Nanobody design against a phage ssDNA binding protein

The site on this ssDNA binding protein, from an unclassified Caudoviricetes phage, poses a problem of mixed chemistry: exposed phenylalanines lie among charged and polar side chains, on a surface made mostly of strands. A binder has to cover the rings without leaving their neighbours short of water or hydrogen-bond partners. Every structure and outcome here is a computational prediction, and none comes from an assay.

Target sequence: MAIVILKDVKVGRVFFGGKGAEFVESFTKQDGTTGTKKYSAFFDAPHGLNEGDTGNVSGLLSVKARLWEREGEPAVPMADIVLNSPRFEATGGSDDSDTPF

Starting nanobody: QVQLQESGGGLVQAGDSLRLSCTTSGSISSIRVKGWFRQAPGEEREFGASIIWLGNTYYADSVKGRFTISRDNAKNTVYLQMNSLKAEDTAVYYCAASLSYPDYRAEDYDYWGQGTQVTVSS

The two are predicted to dock like this:
């Protein structure tokens, strides 16, 4: 099981009564467009995060392949990307200065 | 296409215990969360408990400490062990499944069983 650190993520949907959160990592694709990757994280206690918060998150990576199935359509392979034991550090709200003052 | 079948409901006395079962069939590999809701007459479905594929569990405050959700993956079955039952626990209990990570609301769940009646007499 791998430990990962994701920098500059945005909090997406909050779920499980505030014990779950989606983290969205953005990156620039080779063609110059923006891609995203989403991670689902499960906290032991309410995390206090809100959609739109920004920061860094670390956790234990788990990935499970799933099939998304709808009647009359081919099954679509999908990945469930999960962070266990997450630690989140907020990075928004501070001045982003080149100098300390 | 997920089918859920509850069993184990019935009439019990206050203070008794009861275990509900919910067996899942169909496209079970797509399920992220299974849970239990309950509905008293004239009320909306109320979240009780849930379990995710990783084994994490979540409970409504009204049942925490008295109810325990568990699972047997080999049988595609989840259980609700209900201890210290009260008259207020009288309801139809529904098994539910979600293809996403839901909050504690009934509209967040995609599939539902038929329900099983639990009646707690005082």
């Amino acid at each position: 099981m791998a430990i990962v650190i994701l920098k500059d993520v945005k909090v997406g949907r909050v779920f499980f009564g505030g014990k779950g959160a989606e983290f969205v990592e953005s990156f620039t694709k080779q063609d110059g467009t923006t891609g995203t990757k989403k991670y689902s994280a499960f906290f032991d206690a309410p995390h206090g995060l809100n959609e739109g918060d920004t920061g860094n998150v670390s956790g234990l990576l788990s990935v499970k392949a799933r099939l998304w199935e709808r009647e009359g359509e081919p099954a679509v392979p999908m990945a469930d990307i999960v962070l266990n034991s997450p630690r989140f550090e907020a990075t928004g709200g501070s001045d982003d200065s080149d100098t300390p003052f | 296409q997920v089918q859920l079948q509850e069993s184990g409901g019935g009439l019990v006395q206050a203070g008794d215990s009861l275990r509900l079962s919910c067996t899942t069939s169909g496209s079970i590999s797509s399920i992220r969360v299974k849970g239990w809701f309950r509905q008293a007459p004239g009320e909306e479905r109320e979240f009780g408990a849930s379990i995710i594929w990783l084994g994490n569990t979540y409970y409504a405050d009204s049942v925490k400490g008295r109810f325990t959700i568990s699972r047997d993956n080999a049988k595609n079955t989840v259980y609700l062990q209900m201890n210290s039952l009260k008259a207020e626990d009288t309801a139809v209990y529904y098994c539910a499944a979600s293809l996403s990570y839901p909050d504690y609301r009934a509209e967040d769940y995609d599939y539902w069983g038929q329900g099983t009646q639990v009646t707690v007499s005082s």

Residues are numbered sequentially along each chain, not by an antibody scheme. In the starting model, the binder's CDR3 lies along target R13 to G17, with Y101 also reaching target S40 and F42. CDR2 covers target F16 and F42 and extends to K19, K64, R66 and V82, while CDR1 meets target R66, E69 and D80. Each design is made from the running best and compared with it, beginning with this nanobody.

Design 1. I52L, in CDR2, scores below the running best. Leucine touches target F16 and F42 just as isoleucine does, but binder R32 stops packing against target D80 and binder Y101 leaves target S40. A new hydrogen bond from binder D103 to the target's F16 backbone apparently does not compensate. Moving the side chain's branch point may shift how the neighbouring loops sit.

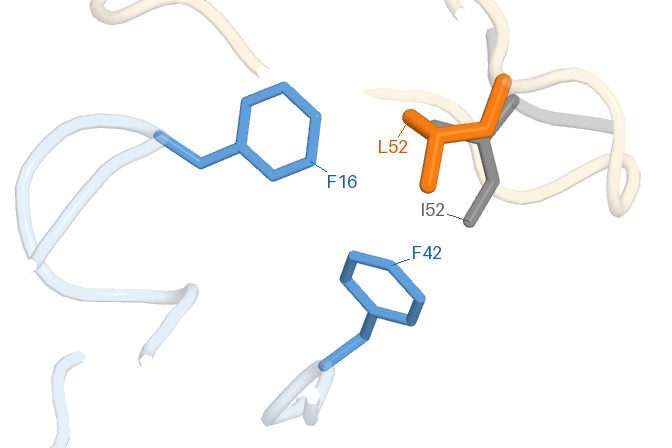
I52L beside target F16 and F42, with the old side chain in gray, the new one in orange and target residues in blue. Here and below, any dashes link polar atoms that lie close in one sampled model; the description keeps to bonds found in a majority of the models.

Design 2. With S29Q+Y101K, in CDR1 and CDR3, predicted binding is much weaker. In the running best, the backbone of binder S29 hydrogen-bonds to target R66. Binder Y101 bonds through its backbone to target R13 and rests against F15, F16, S40 and F42. The variant cannot be placed reliably, so its contacts are unknown. A flexible, charged lysine plausibly suits that aromatic patch poorly, but the effects of the two swaps cannot be separated.

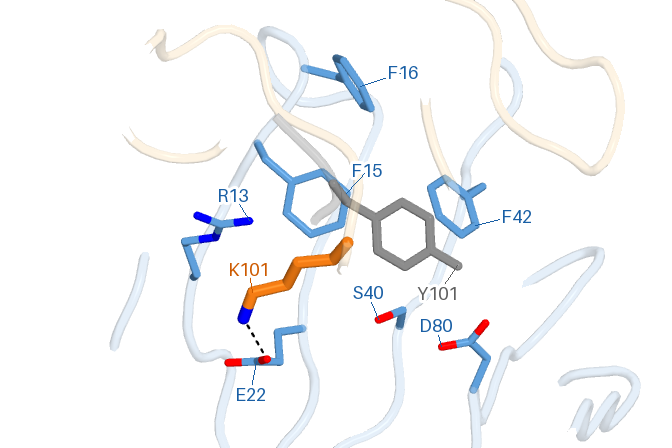
Y101K among target R13, F15, F16, S40 and F42.

Design 3. Y101V is predicted to be severely damaging. No dependable binding arrangement emerges, so changing this tyrosine alone is enough to unsettle the model. Valine is hydrophobic but short and branched, and probably cannot span target F15, F16 and F42 as the ring does.

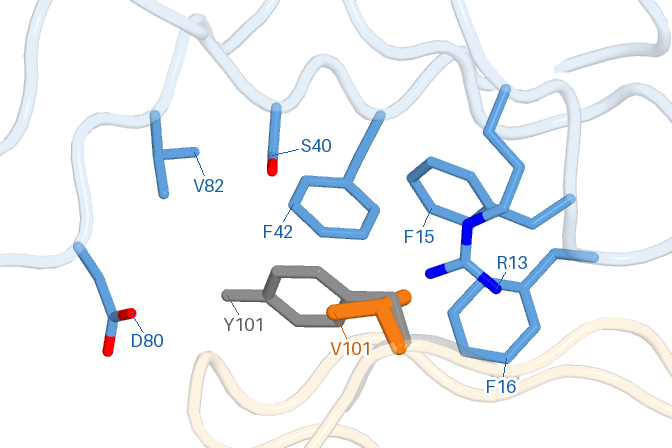
Y101V with target F15, F16, S40, F42 and V82.

Design 4. S30R, in CDR1, reduces predicted binding. The serine only grazes target R66 and L67, and the arginine variant has no trustworthy pose to inspect. A bulky positive group close to target R66 could cause repulsion or crowding, though no modelled contact confirms either.

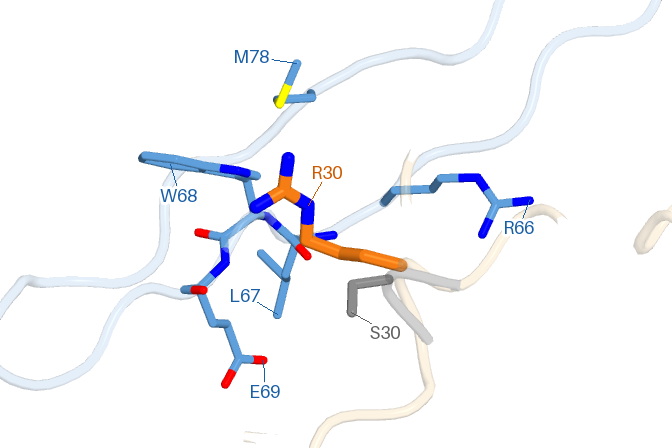
S30R laid onto the earlier design's pose, near target R66, L67, W68 and E69.

Design 5. Under P102S+D103E, both in CDR3, the modelled interface deteriorates sharply. Binder P102 normally rests on target F16 and shares a main-chain hydrogen bond with it, while binder D103 touches target F15 and bonds to the G17 backbone. The variant's placement is uncertain. Serine may loosen a turn that proline holds, or the longer glutamate may overshoot its partner.

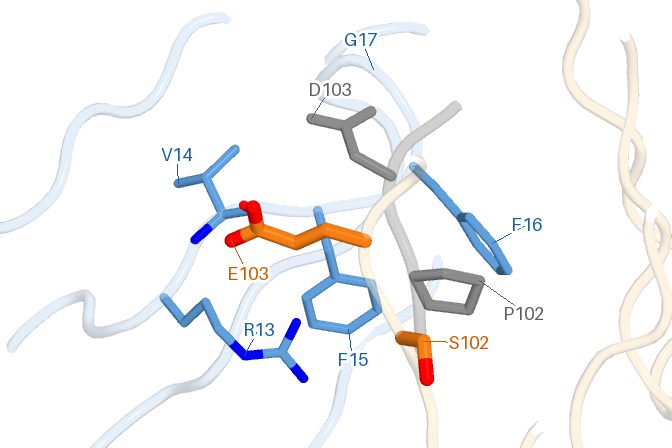
P102S+D103E along target R13 to G17.

Design 6. P102M+D103Y scores far below the running best. These larger, more hydrophobic side chains also leave the model without a convincing complex. Together with design 5, this suggests that the fit along target F15 to G17 depends on the compact shape of the proline and aspartate pair, although neither position is tested alone.

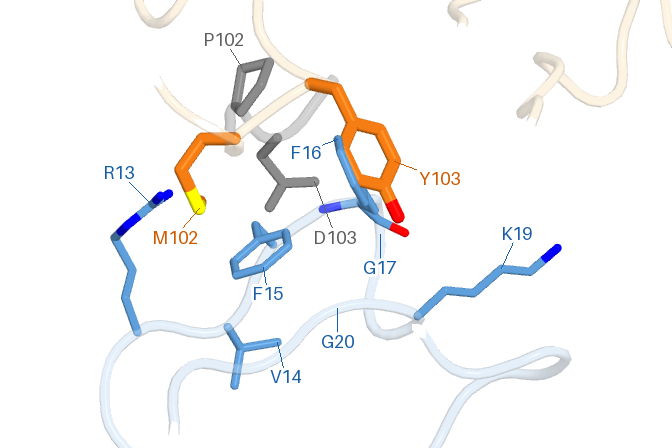
P102M+D103Y laid onto the earlier design's pose, beside target F15, F16, G17 and K19.

Design 7. For I31E+Y101R, in CDR1 and CDR3, predicted binding is greatly reduced. Binder I31 hydrogen-bonds to target R66 through its backbone, which glutamate could in principle also do, but the new pose is too uncertain to tell. Arginine offers a flat group at 101, yet brings a charge to the target's phenylalanines. That swap is a likely contributor given design 3, and I31E may add to the loss.

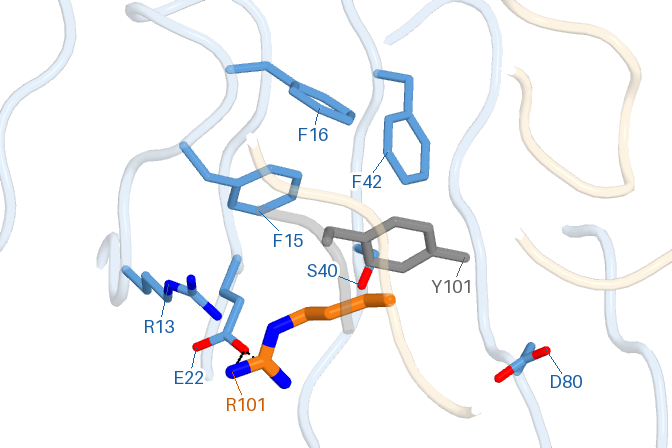
Y101R surrounded by target R13, F15, F16, F42 and D80.

Design 8. Y101H makes predicted binding much weaker. Although histidine keeps an aromatic ring, the binder finds no reliable position on the target. Being smaller and more polar than tyrosine, it probably covers target F15, F16 and F42 less well. The starting nanobody remains the running best.

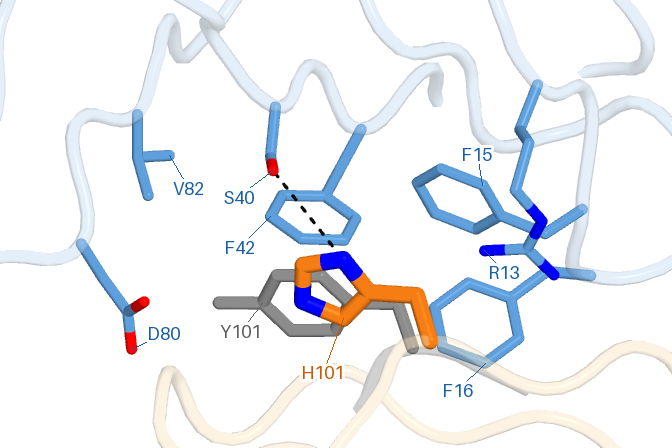
Y101H next to target F15, F16, S40 and F42.

Design 9. Y58L, in CDR2, is predicted to be advantageous. Tyrosine lies against target F16 and K19, whereas leucine lies against F16 and G17. Nearby, binder N56 reaches target F42, the backbone of binder T57 bonds to target K19, and the binder's framework K64 is no longer close to that like-charged lysine. Binder V33 and L54 give up contact with target F16 and F42, respectively. The smaller side chain seems to let CDR2 settle more favorably against the target loop, and the swap is carried forward.

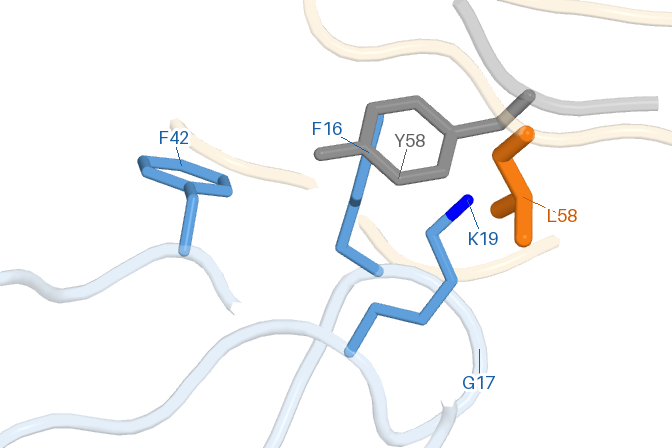
Y58L with target F16, G17, K19 and F42.

Design 10. With N56Y, also in CDR2, the modelled interface improves. Asparagine touches only target F42, while tyrosine touches both F16 and F42 and hydrogen-bonds to target N84. A ring tipped with a hydroxyl appears well matched to an aromatic patch with a polar rim. The running best now carries N56Y+Y58L.

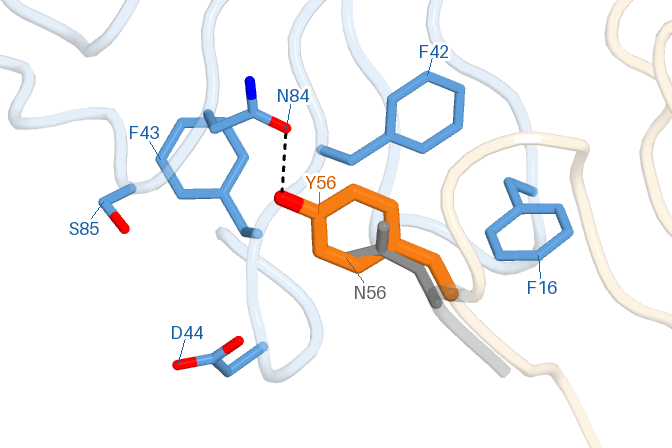
N56Y near target F16, F42, N84 and S85.

Design 11. S27T+L54Y, in CDR1 and CDR2, is predicted to be highly damaging. Threonine stays against target E69 but lacks serine's hydrogen bond to it. Tyrosine keeps leucine's contact with target V82 and loses S62. Packing also disappears between binder R32 and target D80, and between binder W53 and target R66. The larger ring may displace its neighbours, but the missing hydrogen bond could matter too.

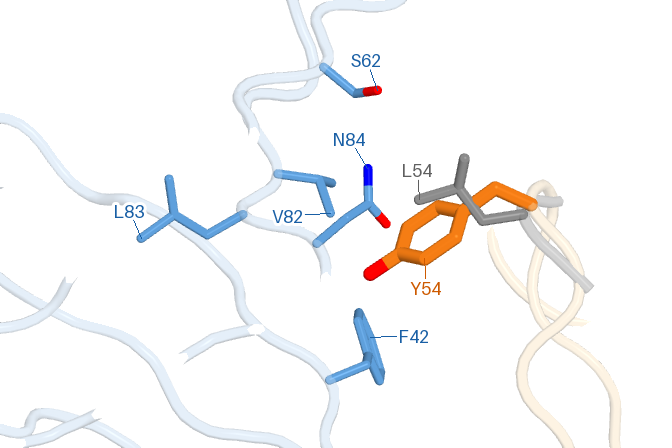
L54Y beside target F42, S62, V82 and N84.

Design 12. Predicted binding is stronger with R32L+I52T, in CDR1 and CDR2. Binder R32 forms a salt bridge with target D80 but sits close to the positive R66. Leucine gives up the bridge, removes that repulsion and nestles against target K64, R66 and D80, presumably along their carbon stems. Threonine at 52 retains target F16 and F42. CDR1 also rearranges its hydrogen bonds: the S29 backbone switches from target R66 to K64, the S30 backbone takes over from I31 at target R66, and S30 also bonds to the target's L67 backbone. Binder W53 loses its contact with R66. Relief of charge repulsion is a plausible explanation, but neither swap is isolated. Both join the running best.

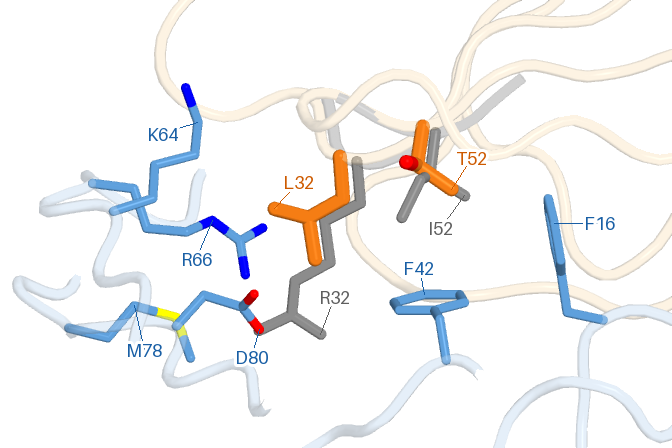
R32L+I52T with target F16, F42, K64, R66 and D80.

Design 13. Y101F+Y111W, both in CDR3, scores far below the running best. By this stage binder Y101 touches target D80 and hydrogen-bonds to it. Phenylalanine keeps the contacts with target R13, F15, S40 and F42, but exchanges D80 for V82, and binder S30 loses its bond to target L67. Neither residue at 111 engages the target consistently. The missing hydroxyl is therefore the leading explanation, although an indirect effect of tryptophan cannot be excluded.

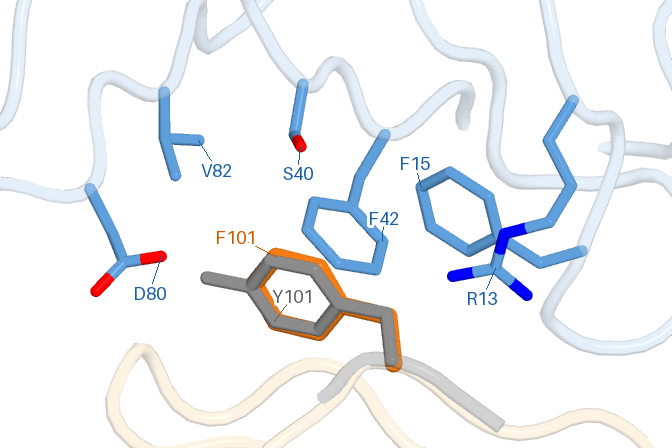
Y101F among target F15, S40, F42, D80 and V82.

Design 14. I28V, in CDR1, leaves predicted binding essentially unchanged. Neither side chain makes lasting contact with the target, which fits the small consequence of removing a methyl group. The running best keeps isoleucine.

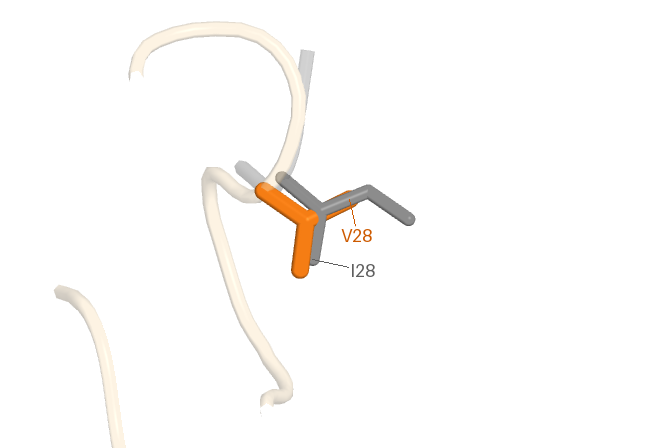
I28V, with no target residue close enough to be drawn.

Design 15. Y104T, in CDR3, is predicted to be tolerated, with no clear gain or loss. In the running best this tyrosine touches only target G17, and threonine has no persistent partner. That contact appears to contribute little, and the swap is not carried forward.

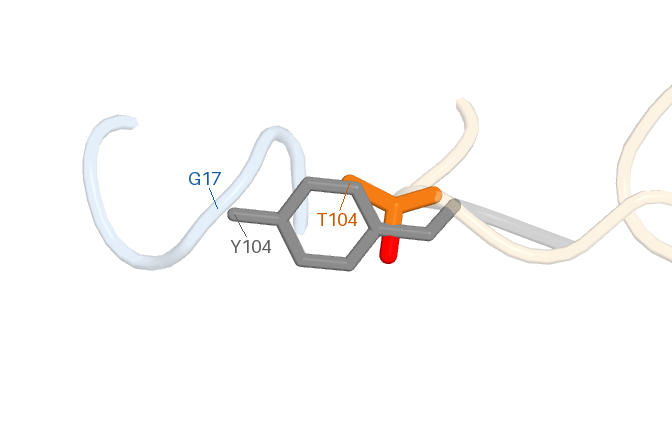
Y104T and target G17.

Design 16. With Y56F+D103N, in CDR2 and CDR3, predicted binding is weaker. Phenylalanine stays on target F42 but loses F16 and the hydrogen bond to N84. Asparagine keeps aspartate's contacts with target F15 and G17 and adds bonds to the V14 and F16 backbones. The losses at 56 may outweigh those additions, or removing the charge at 103 may have its own cost.

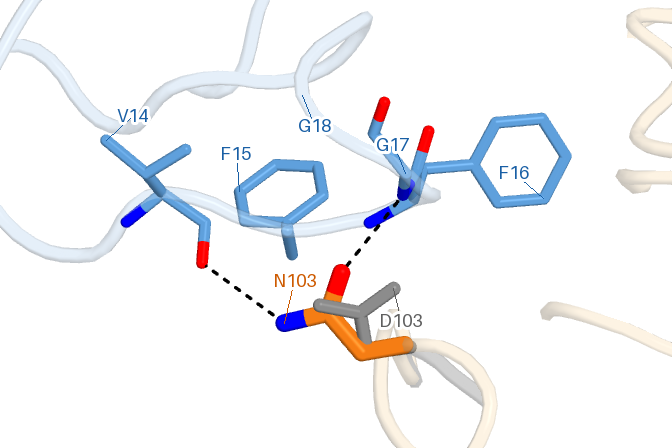
D103N alongside target V14 to G18.

Design 17. S30Q+Y111Q, in CDR1 and CDR3, scores about level with the running best. Glutamine at 30 preserves the backbone hydrogen bond to target R66 but drops serine's bond to L67, which suggests that the latter is dispensable. Binder position 111 again has no stable partner on the target. Neither swap is kept.

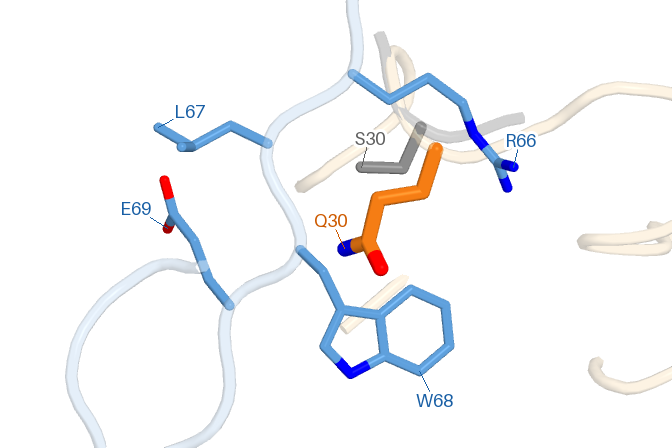
S30Q beside target R66, L67, W68 and E69.

The best overall is design 12, which carries R32L+I52T+N56Y+Y58L. Its predicted binding is much stronger than that of the starting nanobody, and its interface is modelled with confidence.

Final sequence: QVQLQESGGGLVQAGDSLRLSCTTSGSISSILVKGWFRQAPGEEREFGASITWLGYTLYADSVKGRFTISRDNAKNTVYLQMNSLKAEDTAVYYCAASLSYPDYRAEDYDYWGQGTQVTVSS

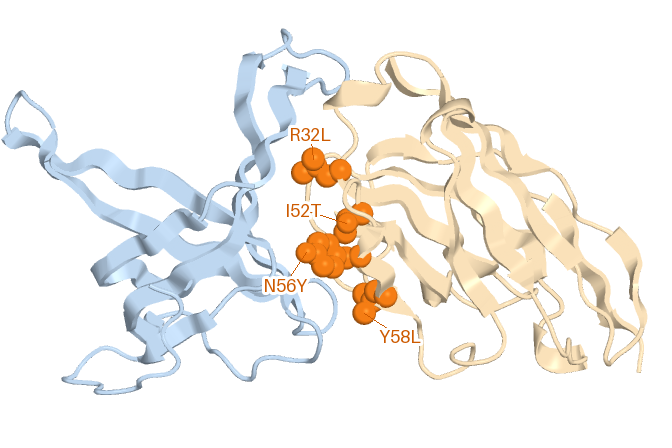
The whole final complex, with the target in pale blue, the binder in pale orange and the side chains of R32L+I52T+N56Y+Y58L as orange spheres.

The predictions favor a binder that covers target F15, F16 and F42 while hydrogen-bonding to the polar groups around them. Tyrosines at binder 101 and 56 do both, reaching target D80 and N84, respectively. Every design that replaces Y101 fares far worse, whether the substitute is charged, aliphatic or another ring, though only valine and histidine are tested alone. Binder P102 and D103 are best kept together against the target's F15 to G17 backbone.

In CDR2, the models prefer leucine to tyrosine at 58, and a beta-branched residue at 52, where isoleucine and threonine both appear in a running best and leucine scores lower. Facing target K64, R66 and D80, they favor an uncharged CDR1 that bonds mainly through its backbone, with leucine at 32, a choice tested only alongside T52. They disfavor arginine at binder 30 and the pairs S27T+L54Y and Y56F+D103N. Binder positions 28, 104 and 111 accept some change, as does 30 with glutamine, but none of those swaps brings a predicted gain.